The target is the putative restriction endonuclease domain-containing protein of Microlunatus phosphovorus.

Target sequence: MMGDMAVEALVRRPATWDEYQALGEDVRAEYIDGEIVMTPFPTIGHQRASRRLANLLESVLPEGFDVVEACGWKPGKDEFGPDVMVFPLAEATSDVRFTGTPVLCIEVVSGNRGNDYVTKVAKYAMAGLVHYWILDPAGTLDVLTLDETGHYRLETEVLVDKPQDVSFGIAEVHIDLAIILR

Starting binder: MLEVEFDEEGVRVRLDLDPNKSLQYYDIDDDYYVYALKLGGKYSIGLVDKRDARVVKVKEVEAER

The two are predicted to dock like this:
Amino acid sequence: MMGDMAVEALVRRPATWDEYQALGEDVRAEYIDGEIVMTPFPTIGHQRASRRLANLLESVLPEGFDVVEACGWKPGKDEFGPDVMVFPLAEATSDVRFTGTPVLCIEVVSGNRGNDYVTKVAKYAMAGLVHYWILDPAGTLDVLTLDETGHYRLETEVLVDKPQDVSFGIAEVHIDLAIILR
Amino acid sequence: MLEVEFDEEGVRVRLDLDPNKSLQYYDIDDDYYVYALKLGGKYSIGLVDKRDARVVKVKEVEAER
Repeated sequence: MMGDMAVEALVRRPATWDEYQALGEDVRAEYIDGEIVMTPFPTIGHQRASRRLANLLESVLPEGFDVVEACGWKPGKDEFGPDVMVFPLAEATSDVRFTGTPVLCIEVVSGNRGNDYVTKVAKYAMAGLVHYWILDPAGTLDVLTLDETGHYRLETEVLVDKPQDVSFGIAEVHIDLAIILR
Repeated sequence: MLEVEFDEEGVRVRLDLDPNKSLQYYDIDDDYYVYALKLGGKYSIGLVDKRDARVVKVKEVEAER
């Protein structure tokens, strides 16, 4: 019982924005719907895949764009921490968090129940994010694109044994999940 | 055919989930929509408050194989 209560209190709790900001730079957390949402430590595989995706994206970015990992994105009242974020440098007005509109955010699925990548299908669409990718370390990359109705549609699904070229608006990148998930 | 109830919100929906689509949407009323995301052999079915994109509830069901 005590372990369940402690885990729940660490995972998600009501808080003010100021309380969230007081957590410090070394805490992995998001601020969603008036709550601090704690994220478990990422596995080695999670961190490796995130880094490989970020490096790959960096290699194809045109001038004026950048890619970062685990950076705060605050489009409104919520602050998200996408695993990978591609963004225009012209909209980067703070070193602490990005408050513009990213080109692409990527979430890498973790074993965390309640799965923030699921809720982000709605949240990211409302915030106007055009390109949203969900990487499942089990071997899929779901490429979601915002349509004219304000909802995501699945553009394509990349499989481990079927590399393909994927566009994210400003560039195209060749995704080989066998390499990304090695 | 899957029937899903969100009792506290007073929402009941029948979902004809297409097994060939990973993401499907069901408009409920002025306040809510529902989406179903298929990943890893499961459907995650989210009830969304349209005003702020708040996912009020998520239900998971196994996808048939």

All structures and binding outcomes described here are predicted by computation rather than measured.

## Variant 1: D52→L

Binder loop residue D52 lies near the like-charged target D33 and hydrogen-bonds through its backbone to target K123. D52→L is strongly disfavored by the calculation relative to the starting design, which remains the parent. The variant cannot be placed reliably on the target. Any relief of charge repulsion is apparently outweighed, perhaps because aspartate helps shape the loop.

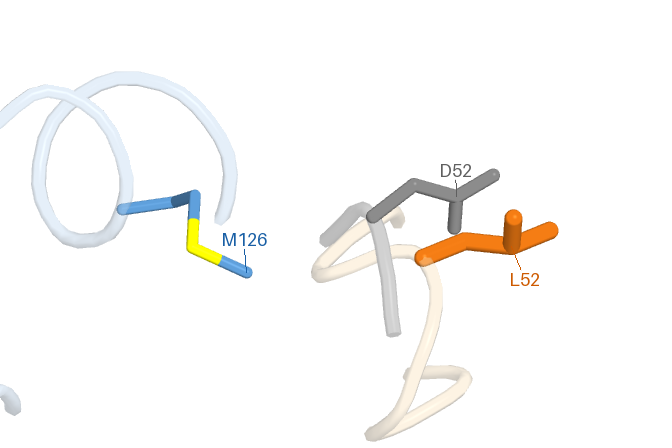
D52→L laid onto the parent's pose near target M126, with the old side chain gray, the new one orange and the target blue. These views use one predicted model apiece and draw its polar contacts as dashes; only those that persist from model to model count as bonds in the text.

## Variant 2: K38→E and K50→D

Binder K38, on strand 4, grazes target D142, and loop residue K50 grazes target M126. Making both acidic gives a poorer predicted binder than the parent. No dependable complex emerges. Repulsion between E38 and target D142 may contribute, but the two substitutions are not tested separately.

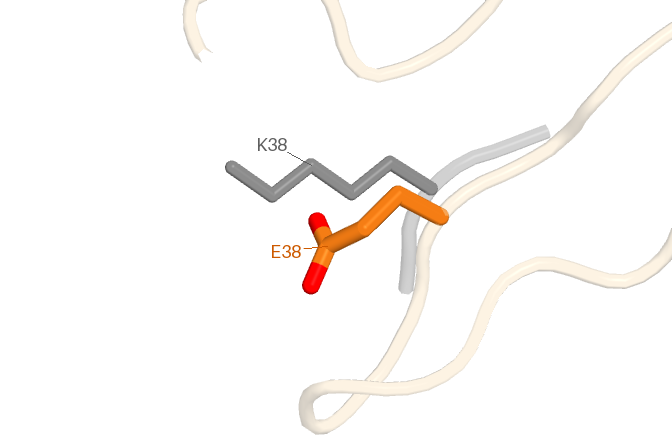
K38→E, with no target residue near enough to draw.

## Variant 3: L37→R

On binder strand 4, L37 rests against Y117 of a target helix. The calculation heavily disfavors L37→R. The binding mode becomes uncertain, probably because a long, charged side chain is hard to bury against the aromatic surface that leucine covers.

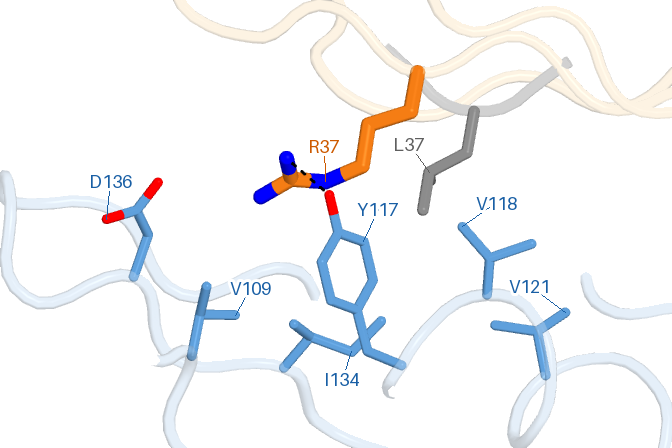
L37→R among target V109, Y117, V118, V121, I134 and D136.

## Variant 4: D52→E

D52→E keeps the charge near target D33 while lengthening the binder residue whose backbone bonds to target K123. The variant is a poorer predicted binder and is dropped. It has no well-defined position on the target. Together with the leucine result, this suggests that the loop depends on aspartate's short, polar shape, and that charge alone is insufficient.

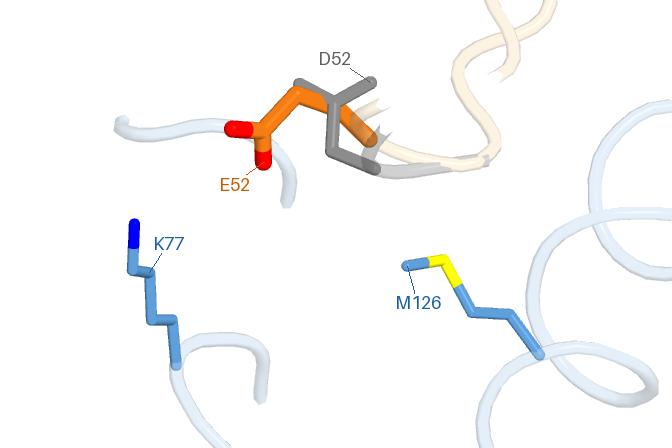
D52→E with target K77 and M126.

## Variant 5: L23→S, Y25→F, L37→A and V55→I

On binder strand 3, L23 contacts target V121, L144 and Y152, while Y25 meets target H151 and hydrogen-bonds to the Y152 backbone. Binder L37 and V55 touch target Y117 and T119, respectively. The combined substitutions are strongly disfavored relative to the parent. No reliable interface is modelled. Shortening two leucines removes hydrophobic surface and phenylalanine lacks tyrosine's hydroxyl, so several causes are plausible and none is isolated.

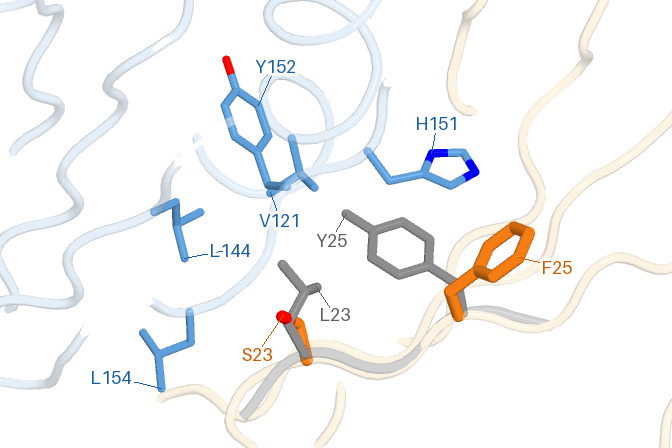
Y25→F and L23→S laid onto the parent's pose, with target V121, L144, H151, Y152 and L154.

## Variant 6: Y25→W, Y35→R, L39→Y and V48→T

Binder Y35 lies against target V118 and V121 and hydrogen-bonds to the V118 backbone. Binder Y25 engages target H151 and Y152, while L39 and V48 meet target Y117 and A122, respectively. Replacing all four yields a much poorer predicted binder, and the parent stays. The calculation settles on no clear arrangement. Larger rings may crowd the interface, or added charge and polarity may suit the nonpolar helix face badly.

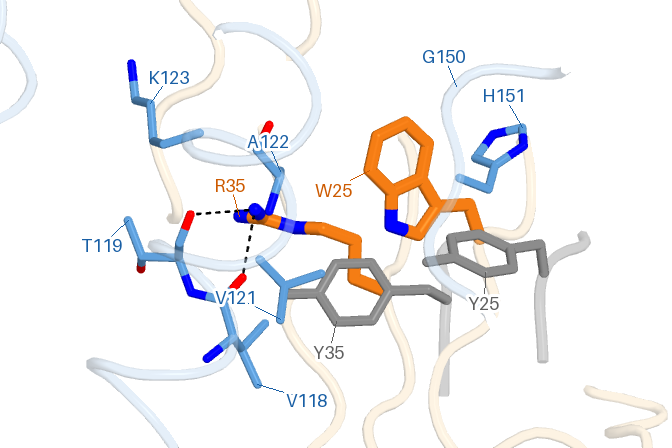
Y35→R and Y25→W with target residues including V118, V121, A122 and H151.

## Variant 7: E8→R

E8→R reverses a charge on binder strand 1, where the glutamate has no persistent target contact. It is favored by the calculation and becomes the parent. R8 makes no lasting contact either, and binder E60 loses its hydrogen bond to target N115. The contacts do not explain the gain.

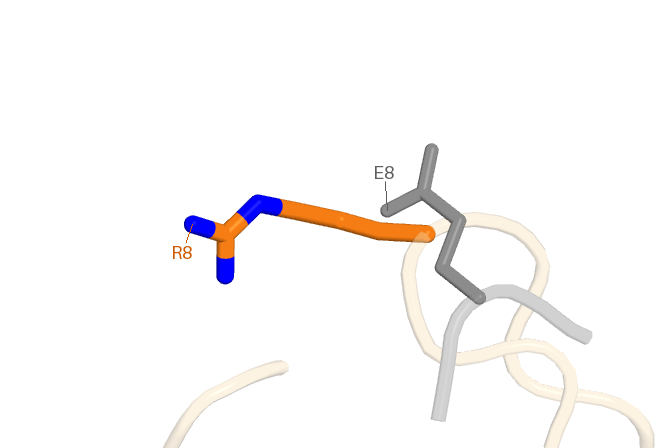
E8→R, with no target residue within drawing range.

## Variant 8: V58→I and K59→I

On binder strand 6, V58 touches target V118, whereas K59 has no consistent target partner. Isoleucine at both positions gives a better predicted binder, and both are carried forward. I58 reaches target N115 as well as V118, while I59 stays out of steady contact. Fuller coverage of the helix could account for the gain, although isoleucine's preference for strands may also help at position 59.

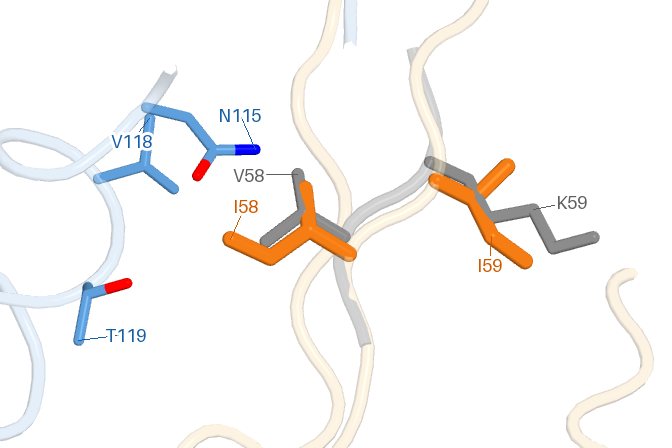
V58→I and K59→I with target N115, V118 and T119.

## Variant 9: K38→R and R51→I

Binder K38 and loop residue R51 make only glancing contact with target D142 and M126, respectively. Predicted binding is essentially unchanged by the substitutions, so the parent is kept. R38 still only brushes D142, I51 has no regular contact, and binder D52 is no longer close to target D33. These marginal interactions seem to have little net effect.

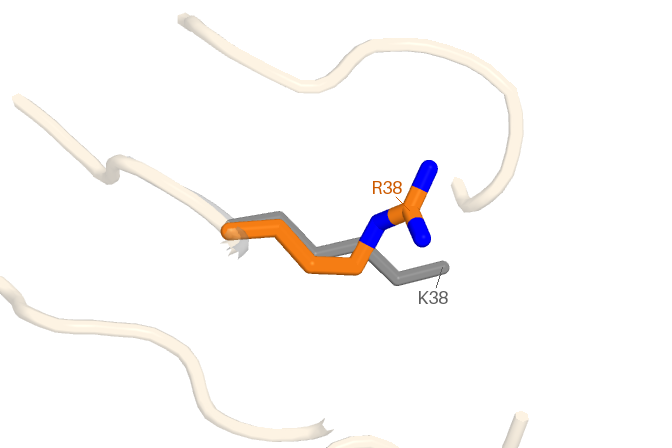
K38→R, with no target residue close enough to show.

## Variant 10: V55→T

Binder V55, on strand 6, sits against target T119, and V55→T exchanges one of its methyl groups for a hydroxyl. The calculation strongly disfavors this variant, and it is set aside. The binder adopts a different pose, in which T55 hydrogen-bonds to the backbone of target R12 and contacts R13. In this parent, the nonpolar contact with T119 may help hold the original orientation.

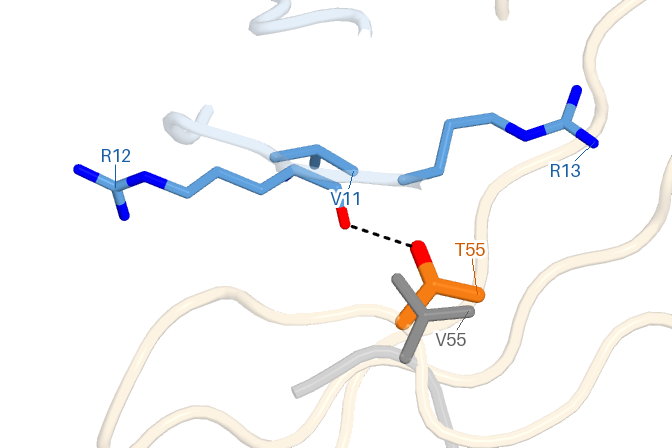
V55→T with the parent laid onto the new pose, beside target V11, R12 and R13.

## Variant 11: Y26→F

Y26→F removes a hydroxyl from a binder strand 3 residue with no stable target contact. The calculation rates it about level with the parent, which is retained. F26 is likewise uninvolved, suggesting that the hydroxyl matters little to the interface.

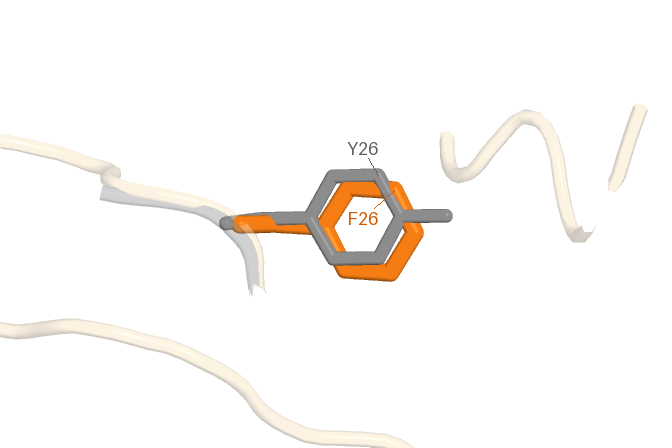
Y26→F, with no target residue near enough to appear.

## Variant 12: A53→L

Binder A53, on strand 6, nestles against target helix residues A122, K123 and M126. With A53→L, the design is a far poorer predicted binder than the parent. No trustworthy placement results, most likely because leucine is too large for a space that fits a methyl group.

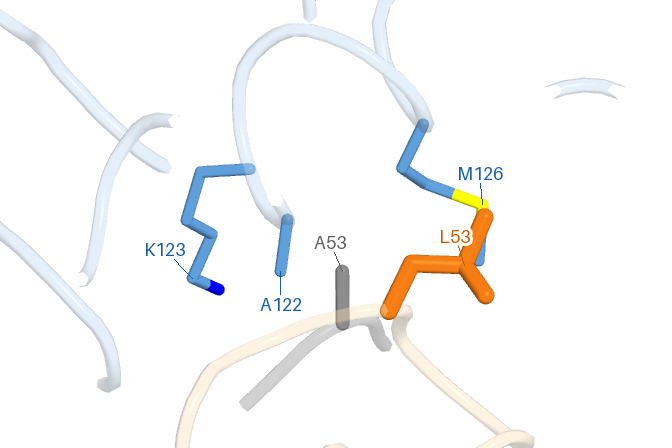
A53→L laid onto the parent's pose, with target A122, K123 and M126.

## Variant 13: Y33→R

The ring of Y33, on binder strand 4, lies against target H151. Y33→R is heavily disfavored and is not kept. R33 only skims H151, binder Y25 loses its hydrogen bond to target Y152, and binder Y35 loses both its bond and its packing with target V118. New contacts from binder L37, G40 and S44 to target I134, D136 and G114, respectively, apparently do not compensate. An aromatic ring probably supports H151 better than a flexible, charged chain does.

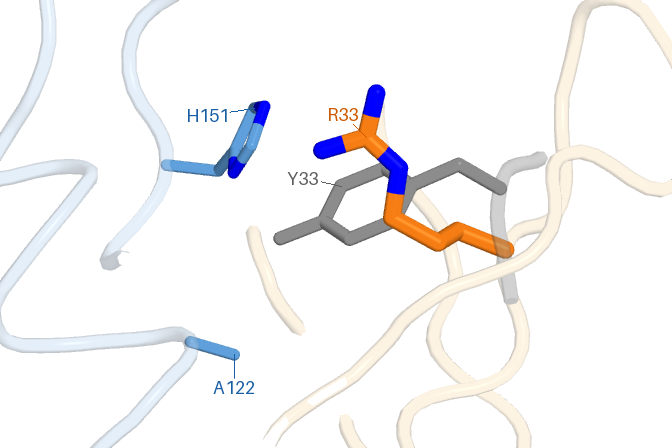
Y33→R beside target A122 and H151.

## Variant 14: D16→L

Binder D16, on strand 2, has no sustained contact with the target. D16→L produces a better predicted binder and becomes the parent. L16 also stays off the interface, but binder S22 and Y25 gain hydrogen bonds to target D142 and H151, respectively, and binder L23 reaches target R153. Leucine may act indirectly through the binder's sheet. The Y25 and Y35 interactions lost in variant 13 disappear here too, so they seem dispensable.

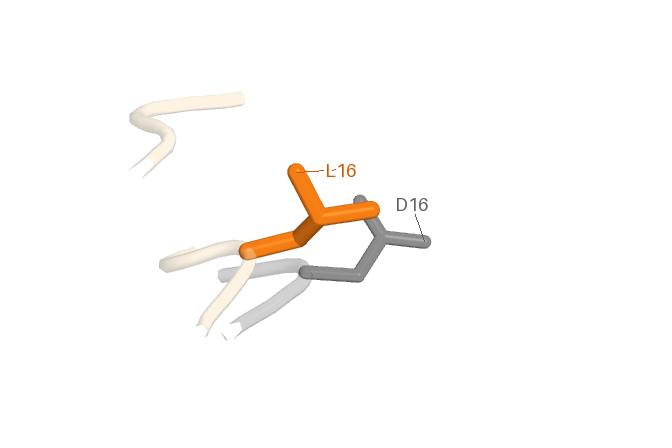
D16→L, with no target residue in drawing distance.

## Variant 15: Q24→H, Y43→F, V48→I and V55→T

Binder Q24 and Y43, on strands 3 and 5, lack steady target partners, while V48 and V55 touch target A122 and T119, respectively. The calculation favors the set, and all four substitutions are kept. I48 maintains the A122 contact, T55 hydrogen-bonds to T119, H24 and F43 remain uninvolved, and binder L23 loses contact with target V121. Because V55→T alone is strongly disfavored in variant 10, its effect seems to depend on context, perhaps on L16 or the accompanying substitutions. No single change can be credited.

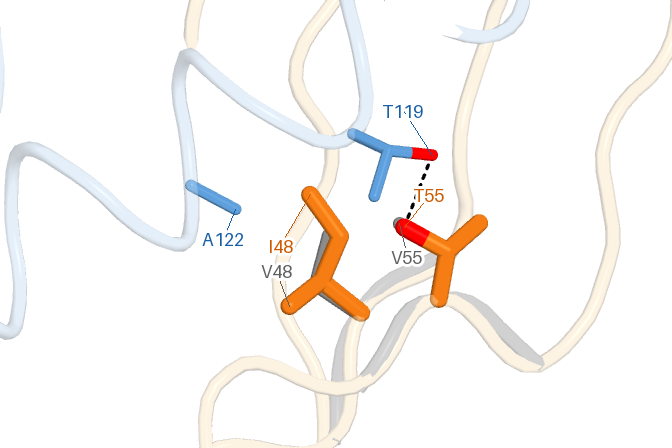
V48→I and V55→T with target T119 and A122.

## Final design and target preferences

Variant 15 is the best design overall, a far better predicted binder than the start, with a confidently modelled interface. It carries E8→R, D16→L, Q24→H, Y43→F, V48→I, V55→T, V58→I and K59→I.

Final binder: MLEVEFDREGVRVRLLLDPNKSLHYYDIDDDYYVYALKLGGKFSIGLIDKRDARTVKIIEVEAER

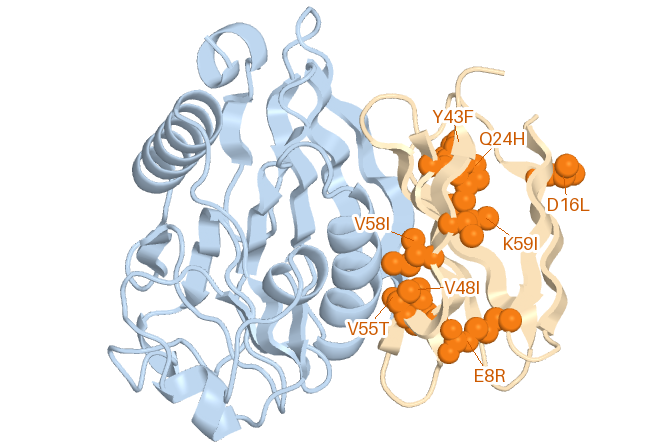
The final complex, with the target pale blue, the binder pale orange and side chains that differ from the start as orange spheres.

The predictions favor a largely hydrophobic sheet laid across the target's helical surface. Binder L37 and L39 cover target Y117, I58 meets N115 and V118, I48 meets A122, and a small A53 fits against A122, K123 and M126. On the target's strands, the favored design gathers binder tyrosines 25, 33 and 35 around H151 and sets L23 against L144, Y152 and R153. Binder S22, S44 and T55 hydrogen-bond to target D142, N115 and T119, respectively, and the backbones of binder G40 and D52 bond to target D136 and K123.

The calculations argue against arginine at binder position 33 or 37, added bulk at 53, leucine or glutamate at 52, and acidic residues at 38 and 50 together. Threonine at 55 is favored only in combination with other changes. Away from the interface, R8 and L16 each improve predicted binding without steadily touching the target.